Researcher: The target is a DUF2190 family protein from Pseudomonas: MKQTTGEVRAINRQSARVGVYVTEEDGHTVLELGPANDVDIGDVIEWDSGTAVGTQTYRNLTKGWADEVYVAKHGVAAANLEVQLLVGS

The starting design is a 90-residue minibinder: MTVAELYDHLIEENKQKIKRETGDGGITGELAQDMFEDYKKRFGAGTKLAKLVSRIEKNMEKDPEFHDDETIADLLIILIKDYRKKLRNQ

Backbone model:
């Protein structure tokens, strides 16, 4: 499994959704985090599950946690990100 | 192409999802636009959601492909759900 690395570029605290920018895709992975999954803009996120969605293990290398999180979508362009962070709220 | 015509296309392409999420299989582009106008009238054009929908409609008028179809469909579902929630709370 290849490691994917991204940077947190957007956070919606009400929905607990974040957008993780992946340079190679020029797009964002949208995650829904739990209350224990501390996150800030600029945090480095890493995962091995490629483009799989649903419950997957993600690591926040900046904060030092690894946890199962919900992966809503990959490859979300910046223009679409704000809406995709509102889904489910 | 008008925003209503763009919505009609998106609604037809996403008909099953919209029906599942909202419980309404009869939504058209014109009905969606009428609903958004009523939303702005009742709850304010300055609300966070109203501003977002207005911005996206403006982008669609300028470039129909600026946003992807799934995003616009999700936005319509969000709007419908919020409109109904706010009407219930009046």
């Amino acid at each position: 499994m290849k490691q994917t690395t991204g940077e947190v570029r957007a956070i919606n605290r009400q929905s607990a959704r974040v957008g993780v920018y992946v340079t190679e895709e020029d797009g964002h992975t949208v995650l829904e985090l739990g209350p224990a999954n501390d996150v800030d803009i600029g945090d480095v996120i890493e995962w091995d599950s490629g483009t799989a969605v649903g419950t997957q293990t993600y690591r926040n290398l900046t904060k030092g946690w690894a946890d199962e999180v919900y992966v809503a979508k990959h490859g979300v362009a910046a223009a679409n990100l704000e809406v995709q962070l509102l889904v489910g709220s | 192409m008008t925003v209503a015509e763009l919505y009609d296309h998106l609604i037809e392409e996403n008909k099953q999802k919209i029906k599942r999420e909202t419980g309404d299989g009869g939504i058209t582009g014109e009905l969606a636009q009428d609903m958004f106008e009523d939303y702005k009238k009742r709850f304010g054009a300055g609300t966070k959601l109203a501003k977002l929908v207005s911005r996206i409609e403006k982008n669609m008028e300028k470039d129909p492909e600026f946003h992807d179809d799934e995003t616009i469909a999700d936005l319509l579902i969000i709007l419908i759900k919020d409109y109904r929630k706010k009407l219930r709370n009046q």

How does it sit?

Modeller: All structures and binding outcomes here are computed, not measured. The binder's fourth and fifth helices and their connecting loop meet a target helix. Binder Leu52, Thr71, Leu75 and Ile78 cover target Val83, Leu86 and Val87, while binder Phe66 rests on target Ala79. Binder His67, Asp68, Thr71 and Asp74 supply hydrogen bonds, and Arg55 and Glu70 form salt bridges. Each trial modifies the best design so far, the template.

Researcher: Does Arg55→Met/Glu70→Lys reduce affinity?

Modeller: Yes, predicted affinity falls sharply. Arg55 paired with target Glu82, and Glu70 with target Lys73; now no reliable pose emerges. Losing both bridges and placing lysine near lysine may be responsible.

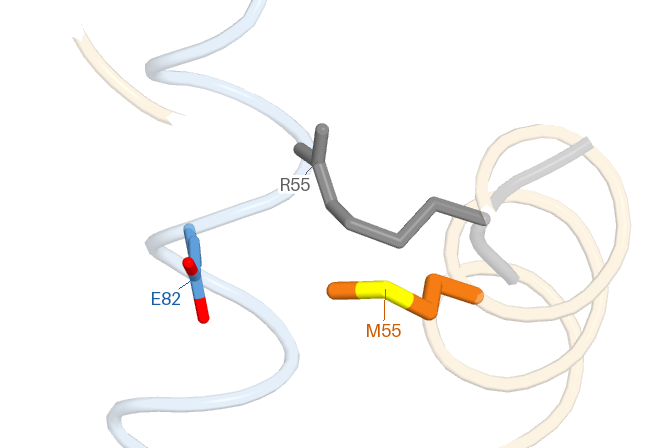
Arg55→Met beside target Glu82, with the old side chain gray, the new one orange and the target blue. Here and below, any dashes link polar atoms that lie close in one sampled model; the text goes by what most predictions agree on, which may be fewer bonds.

Researcher: Arg55→Asn/Ile56→Leu/Glu70→Asp: good idea or bad for binding?

Modeller: Predicted binding drops steeply, with no dependable placement. Ile56 only grazed target Val83. Both salt-bridging side chains shorten and one loses its charge, but their effects cannot be separated.

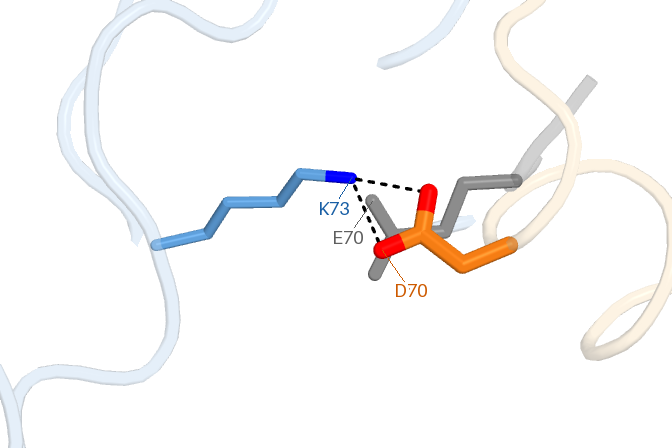
Glu70→Asp beside target Lys73.

Researcher: Does His9→Arg/Lys40→Ile tend to improve or spoil binding?

Modeller: It improves predicted binding and becomes the template. Neither position, in the first and third helices, steadily touches the target before or after, so contacts don't explain the gain.

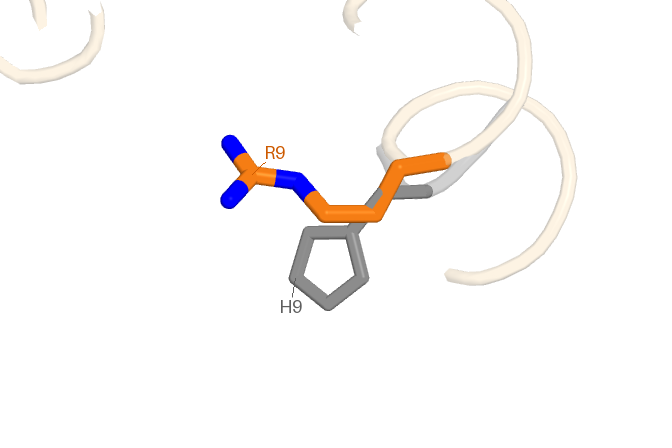
His9→Arg, with no target residue nearby.

Researcher: Does Ile11→Ser/Thr22→Val lower affinity?

Modeller: No, computed affinity increases, and both changes carry forward. These loop and second-helix positions make no lasting target contact. Elsewhere, binder Thr71 gains a hydrogen bond to target Asn80 and binder Leu52 leaves target Val83, suggesting an indirect effect.

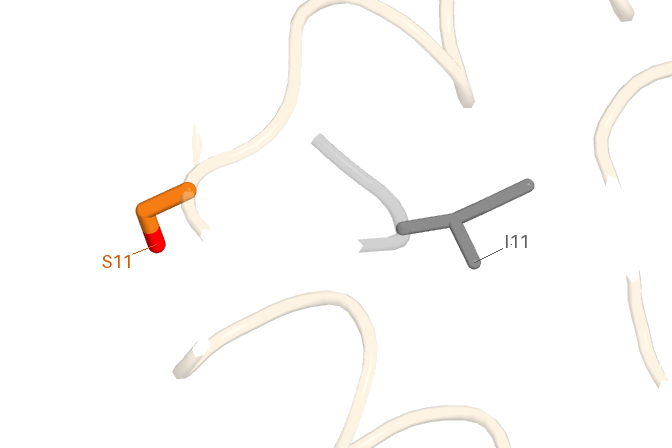
Ile11→Ser, with the old binder overlaid on the new pose and no target residue nearby.

Researcher: Is Arg55→Leu/Leu75→Ile good or bad for binding?

Modeller: Modelled binding drops, so the template stays. Isoleucine keeps leucine's contact with target Val83, but Leu55 cannot replace the bridge to target Glu82. That loss is the likelier cause, though it isn't isolated.

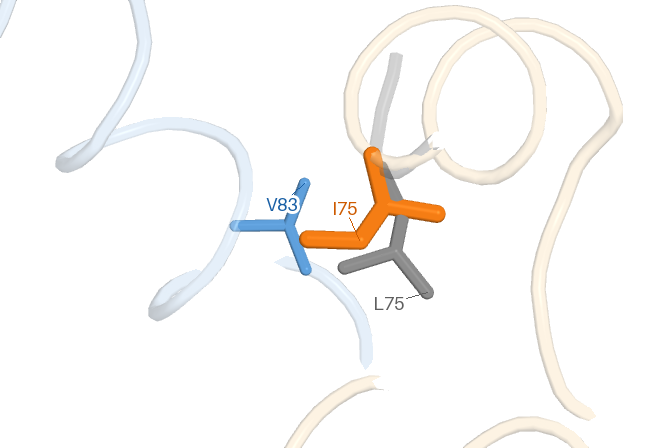
Leu75→Ile beside target Val83.

Researcher: Would Gln16→Glu/Val22→Thr/Phe66→Lys improve or spoil binding?

Modeller: It is predicted to improve it, giving a new template with Thr22 restored. Positions 16 and 22 remain outside the interface, and Lys66 lies against target Ala79 as phenylalanine did. Binder Thr71 loses its hydrogen bond to target Asn80. These contacts offer no clear reason for the gain.

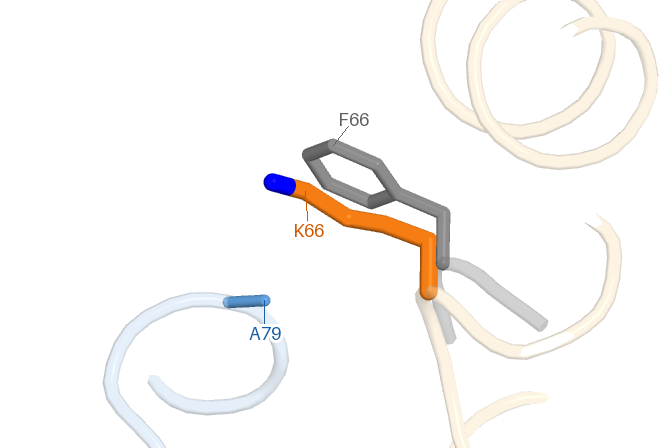
Phe66→Lys beside target Ala79.

Researcher: Does Leu52→Pro/Glu70→Asp reduce affinity?

Modeller: Yes, expected affinity decreases greatly. Asp70 keeps the bridge to target Lys73, but where Leu52 pressed against target Glu82, proline only brushes it and target Leu86. Lacking a backbone NH, proline may also disturb the fourth helix.

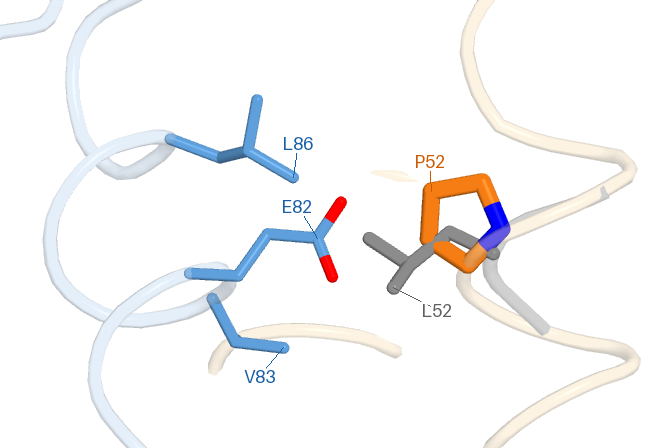
Leu52→Pro with target Glu82, Val83 and Leu86.

Researcher: Glu70→Trp/Thr71→Asn: good idea or bad?

Modeller: Neither; predicted binding holds about steady and the template stays. Trp70 trades the salt bridge for wider packing across target Lys73, Val76, Asn80 and Gln84. Asn71 keeps threonine's contacts and adds a hydrogen bond to Asn80. Binder Asp68 also engages Asn80 more, while His67 loses its bond there. Gains and losses may cancel.

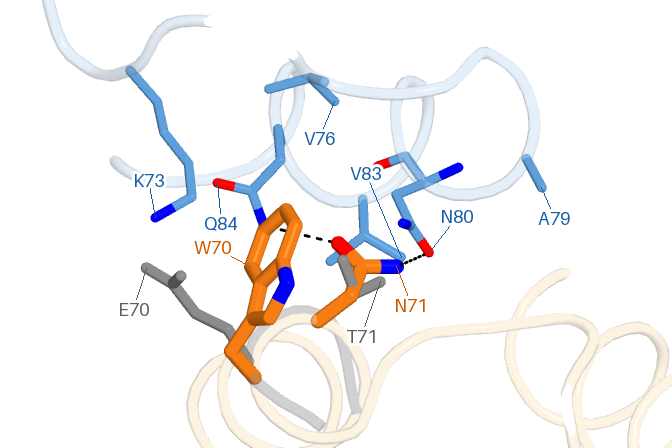
Glu70→Trp/Thr71→Asn with target Lys73, Val76, Asn80, Val83 and Gln84.

Researcher: Does His67→Met/Asp68→Gln/Asp74→His tend to help or spoil binding?

Modeller: It spoils modelled binding severely. Met67 touches target Val83 but forfeits histidine's hydrogen bonds to target Asn80 and the Ala79 backbone. Gln68 bonds to Asn80 only through its backbone. His74 leaves target Gln84 and Val87 for the backbone of Val83 and Leu86. Weakening the loop's polar network plausibly contributes.

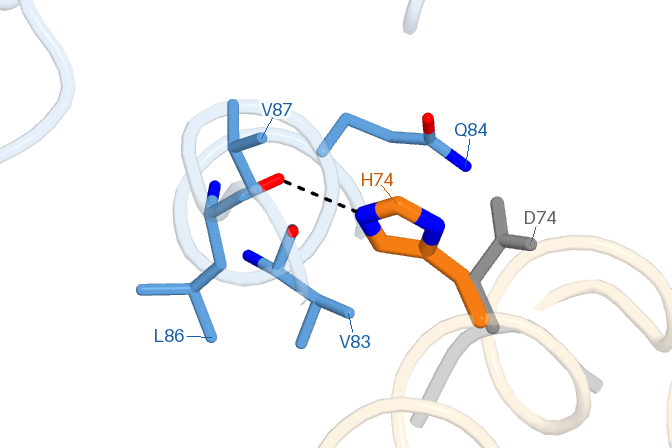
Asp74→His with target Val83, Gln84, Leu86 and Val87.

Researcher: Does Leu52→Lys/Glu70→His weaken affinity?

Modeller: Yes, predicted affinity plunges, and the pose becomes uncertain. Leucine lay against target Glu82 and glutamate paired with target Lys73. Lysine might seem a natural partner for Glu82, but could be unwelcome beside the nonpolar patch.

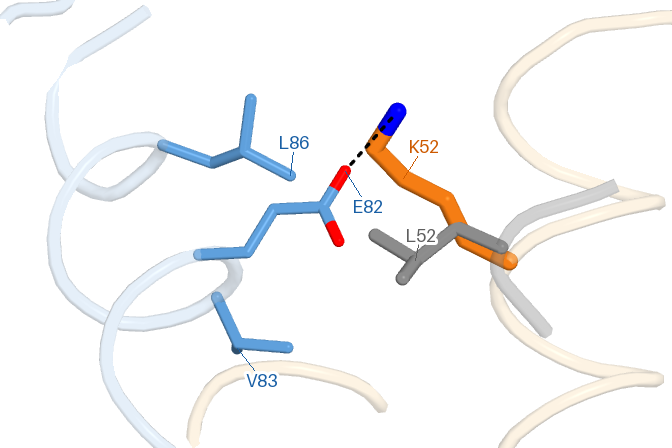
Leu52→Lys with target Glu82, Val83 and Leu86.

Researcher: Leu52→Phe/Thr71→Ser/Leu75→Phe: good or bad for binding?

Modeller: Computed binding drops heavily, with no convincing pose. The original residues fitted around target Asn80, Glu82, Val83 and Gln84. Two aromatic rings may crowd that surface, while serine removes threonine's packing methyl group.

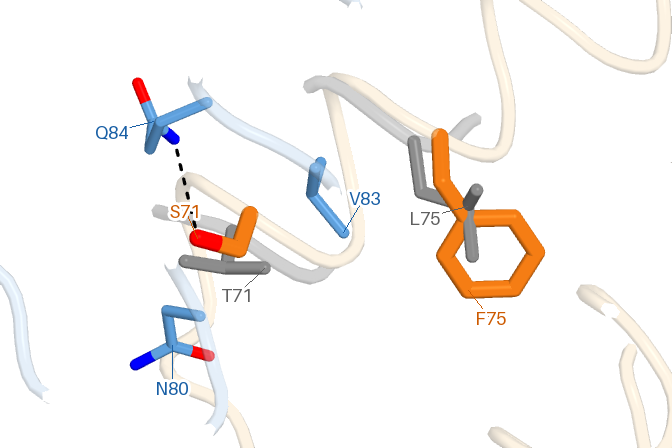
Thr71→Ser/Leu75→Phe with target Asn80, Val83 and Gln84.

Researcher: Would Glu70→Leu/Asp74→Pro improve or spoil binding?

Modeller: It is expected to spoil it badly, and the binder cannot be placed reliably. Neither replacement can make the old polar links to target Lys73 and Gln84, and proline may kink the fifth helix.

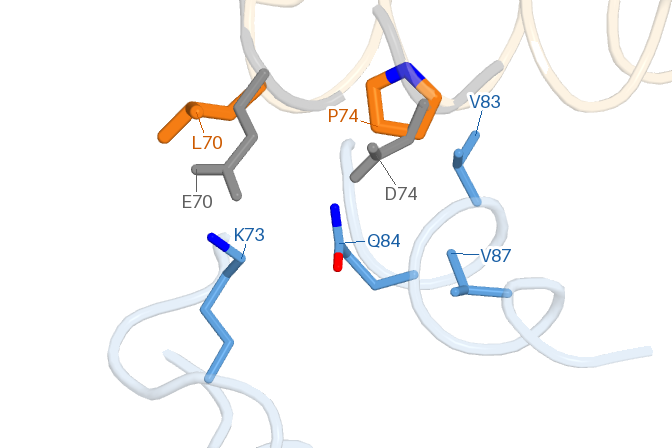
Glu70→Leu/Asp74→Pro with target Lys73, Val83, Gln84 and Val87.

Researcher: Does Lys66→Phe/Asp74→Val reduce affinity?

Modeller: No, predicted affinity seems steady, and the template is unchanged. Phe66 still meets target Ala79. Val74 rests on target Val83 instead of reaching Gln84 and Val87, and binder Leu52 and Ile78 lose some packing. New hydrogen bonds from binder Glu70 to target Gln84, and from the binder's Asp68 backbone to target Asn80, may compensate.

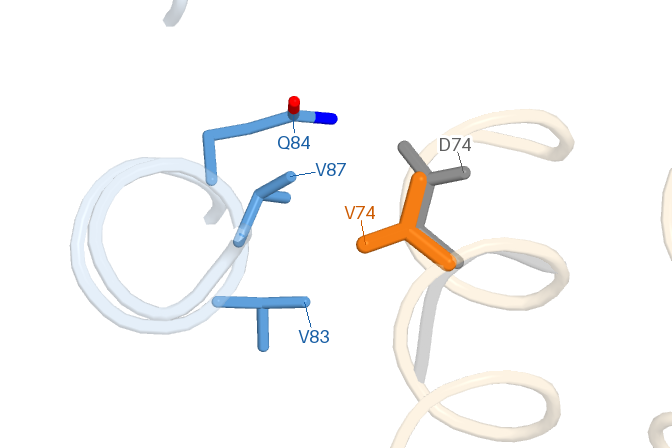
Asp74→Val with target Val83, Gln84 and Val87.

Researcher: Lys48→Pro/Asp69→Pro: good idea or bad?

Modeller: Neither; modelled binding is similar, so the template stands. Neither position holds the target before or after. Binder Glu70 loses its salt bridge, while Asp68 gains a backbone hydrogen bond to target Asn80. Pro69 begins the fifth helix, where proline is usually easier to accommodate.

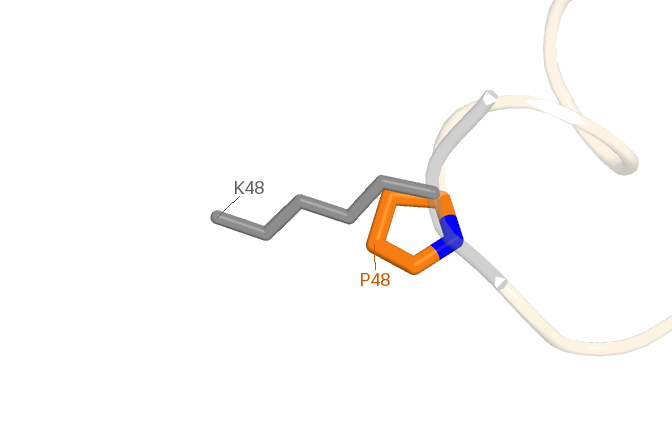
Lys48→Pro, with no target residue nearby.

Researcher: Does Gly25→Pro/Gln33→Glu tend to improve or spoil binding?

Modeller: It is predicted to do neither, and isn't kept. These loop and third-helix positions stay clear of steady target contact.

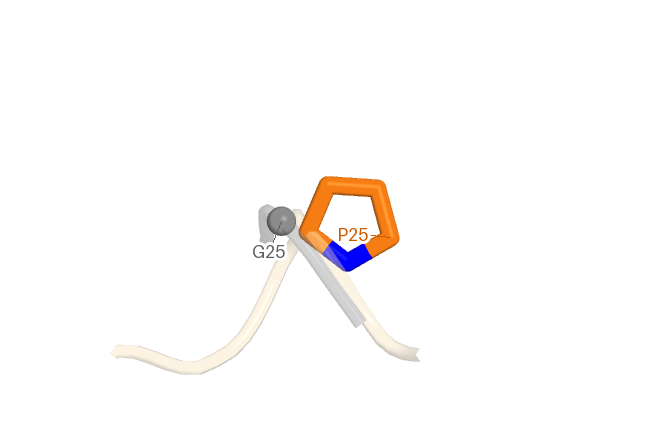
Gly25→Pro, with no target residue nearby.

Researcher: Does Lys66→Glu/His67→Phe lower affinity?

Modeller: Yes, computed affinity falls sharply. Both residues still touch target Ala79, and Phe67 leans on target Asn80, but its ring cannot make histidine's hydrogen bonds. Binder Asp68 loses its bond to Asn80 too. Packing seems a poor substitute here, although the charge reversal at 66 may also matter.

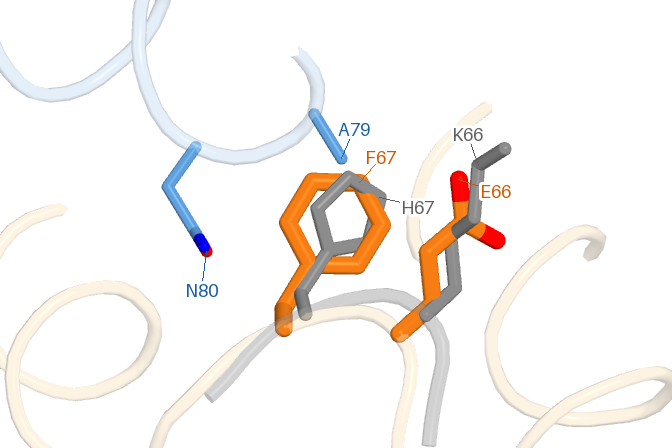
Lys66→Glu/His67→Phe with target Ala79 and Asn80.

Researcher: Ile56→Val/Leu75→Pro/Ile78→Thr: good or bad for binding?

Modeller: Predicted binding drops steeply, leaving no trustworthy pose. Ile56 skimmed target Val83, Leu75 covered it, and Ile78 covered target Leu86 and Val87. Proline probably distorts the fifth helix, while threonine offers less nonpolar surface.

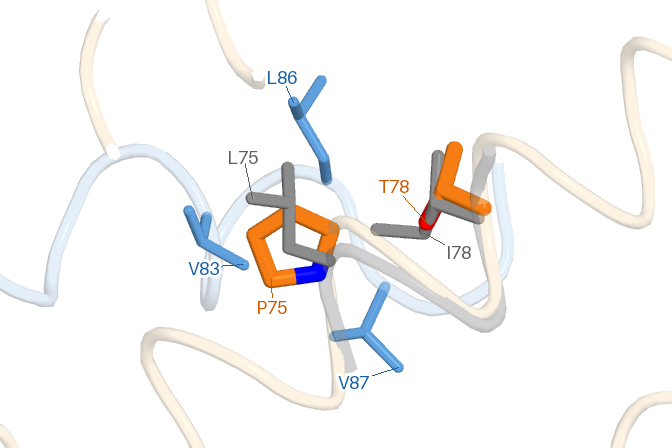
Leu75→Pro/Ile78→Thr overlaid on the earlier pose, with target Val83, Leu86 and Val87.

Researcher: Which design is best overall?

Modeller: The one carrying His9→Arg/Ile11→Ser/Gln16→Glu/Lys40→Ile/Phe66→Lys, with a confidently modelled interface and far better predicted binding than the start: MTVAELYDRLSEENKEKIKRETGDGGITGELAQDMFEDYIKRFGAGTKLAKLVSRIEKNMEKDPEKHDDETIADLLIILIKDYRKKLRNQ

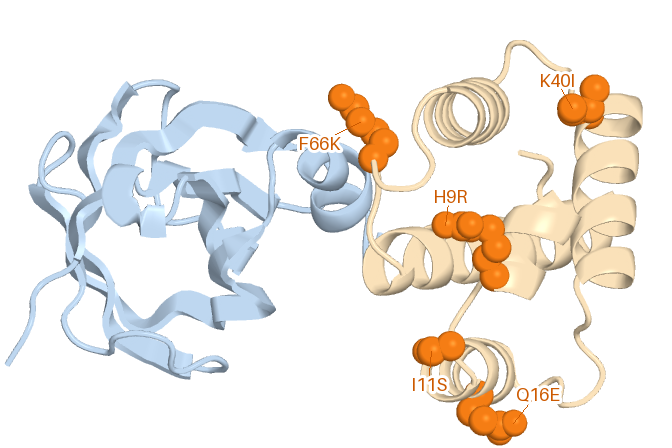
The final complex, with the target pale blue, the binder pale orange and side chains differing from the start as orange spheres.

Researcher: What does this target want from a binder?

Modeller: The predictions favor aliphatic side chains on intact helices, with binder Leu75 and Ile78 covering target Val83, Leu86 and Val87, and binder Leu52 alongside. They also favor a positive Arg55 opposite target Glu82, and hydrogen-bonding side chains at binder 67, 68 and 71 facing target Ala79, Asn80 and Gln84.

Binder positions 66, 70 and 74 look more adaptable, and the bridge to target Lys73 appears dispensable when other contacts form. The gains mostly involve positions outside the interface, and because changes come in groups, individual roles remain inferences. The predictions argue against proline at 52, 74 or 75, aromatic bulk at 52 and 75 together, and giving up Arg55's charge or His67's hydrogen bonds.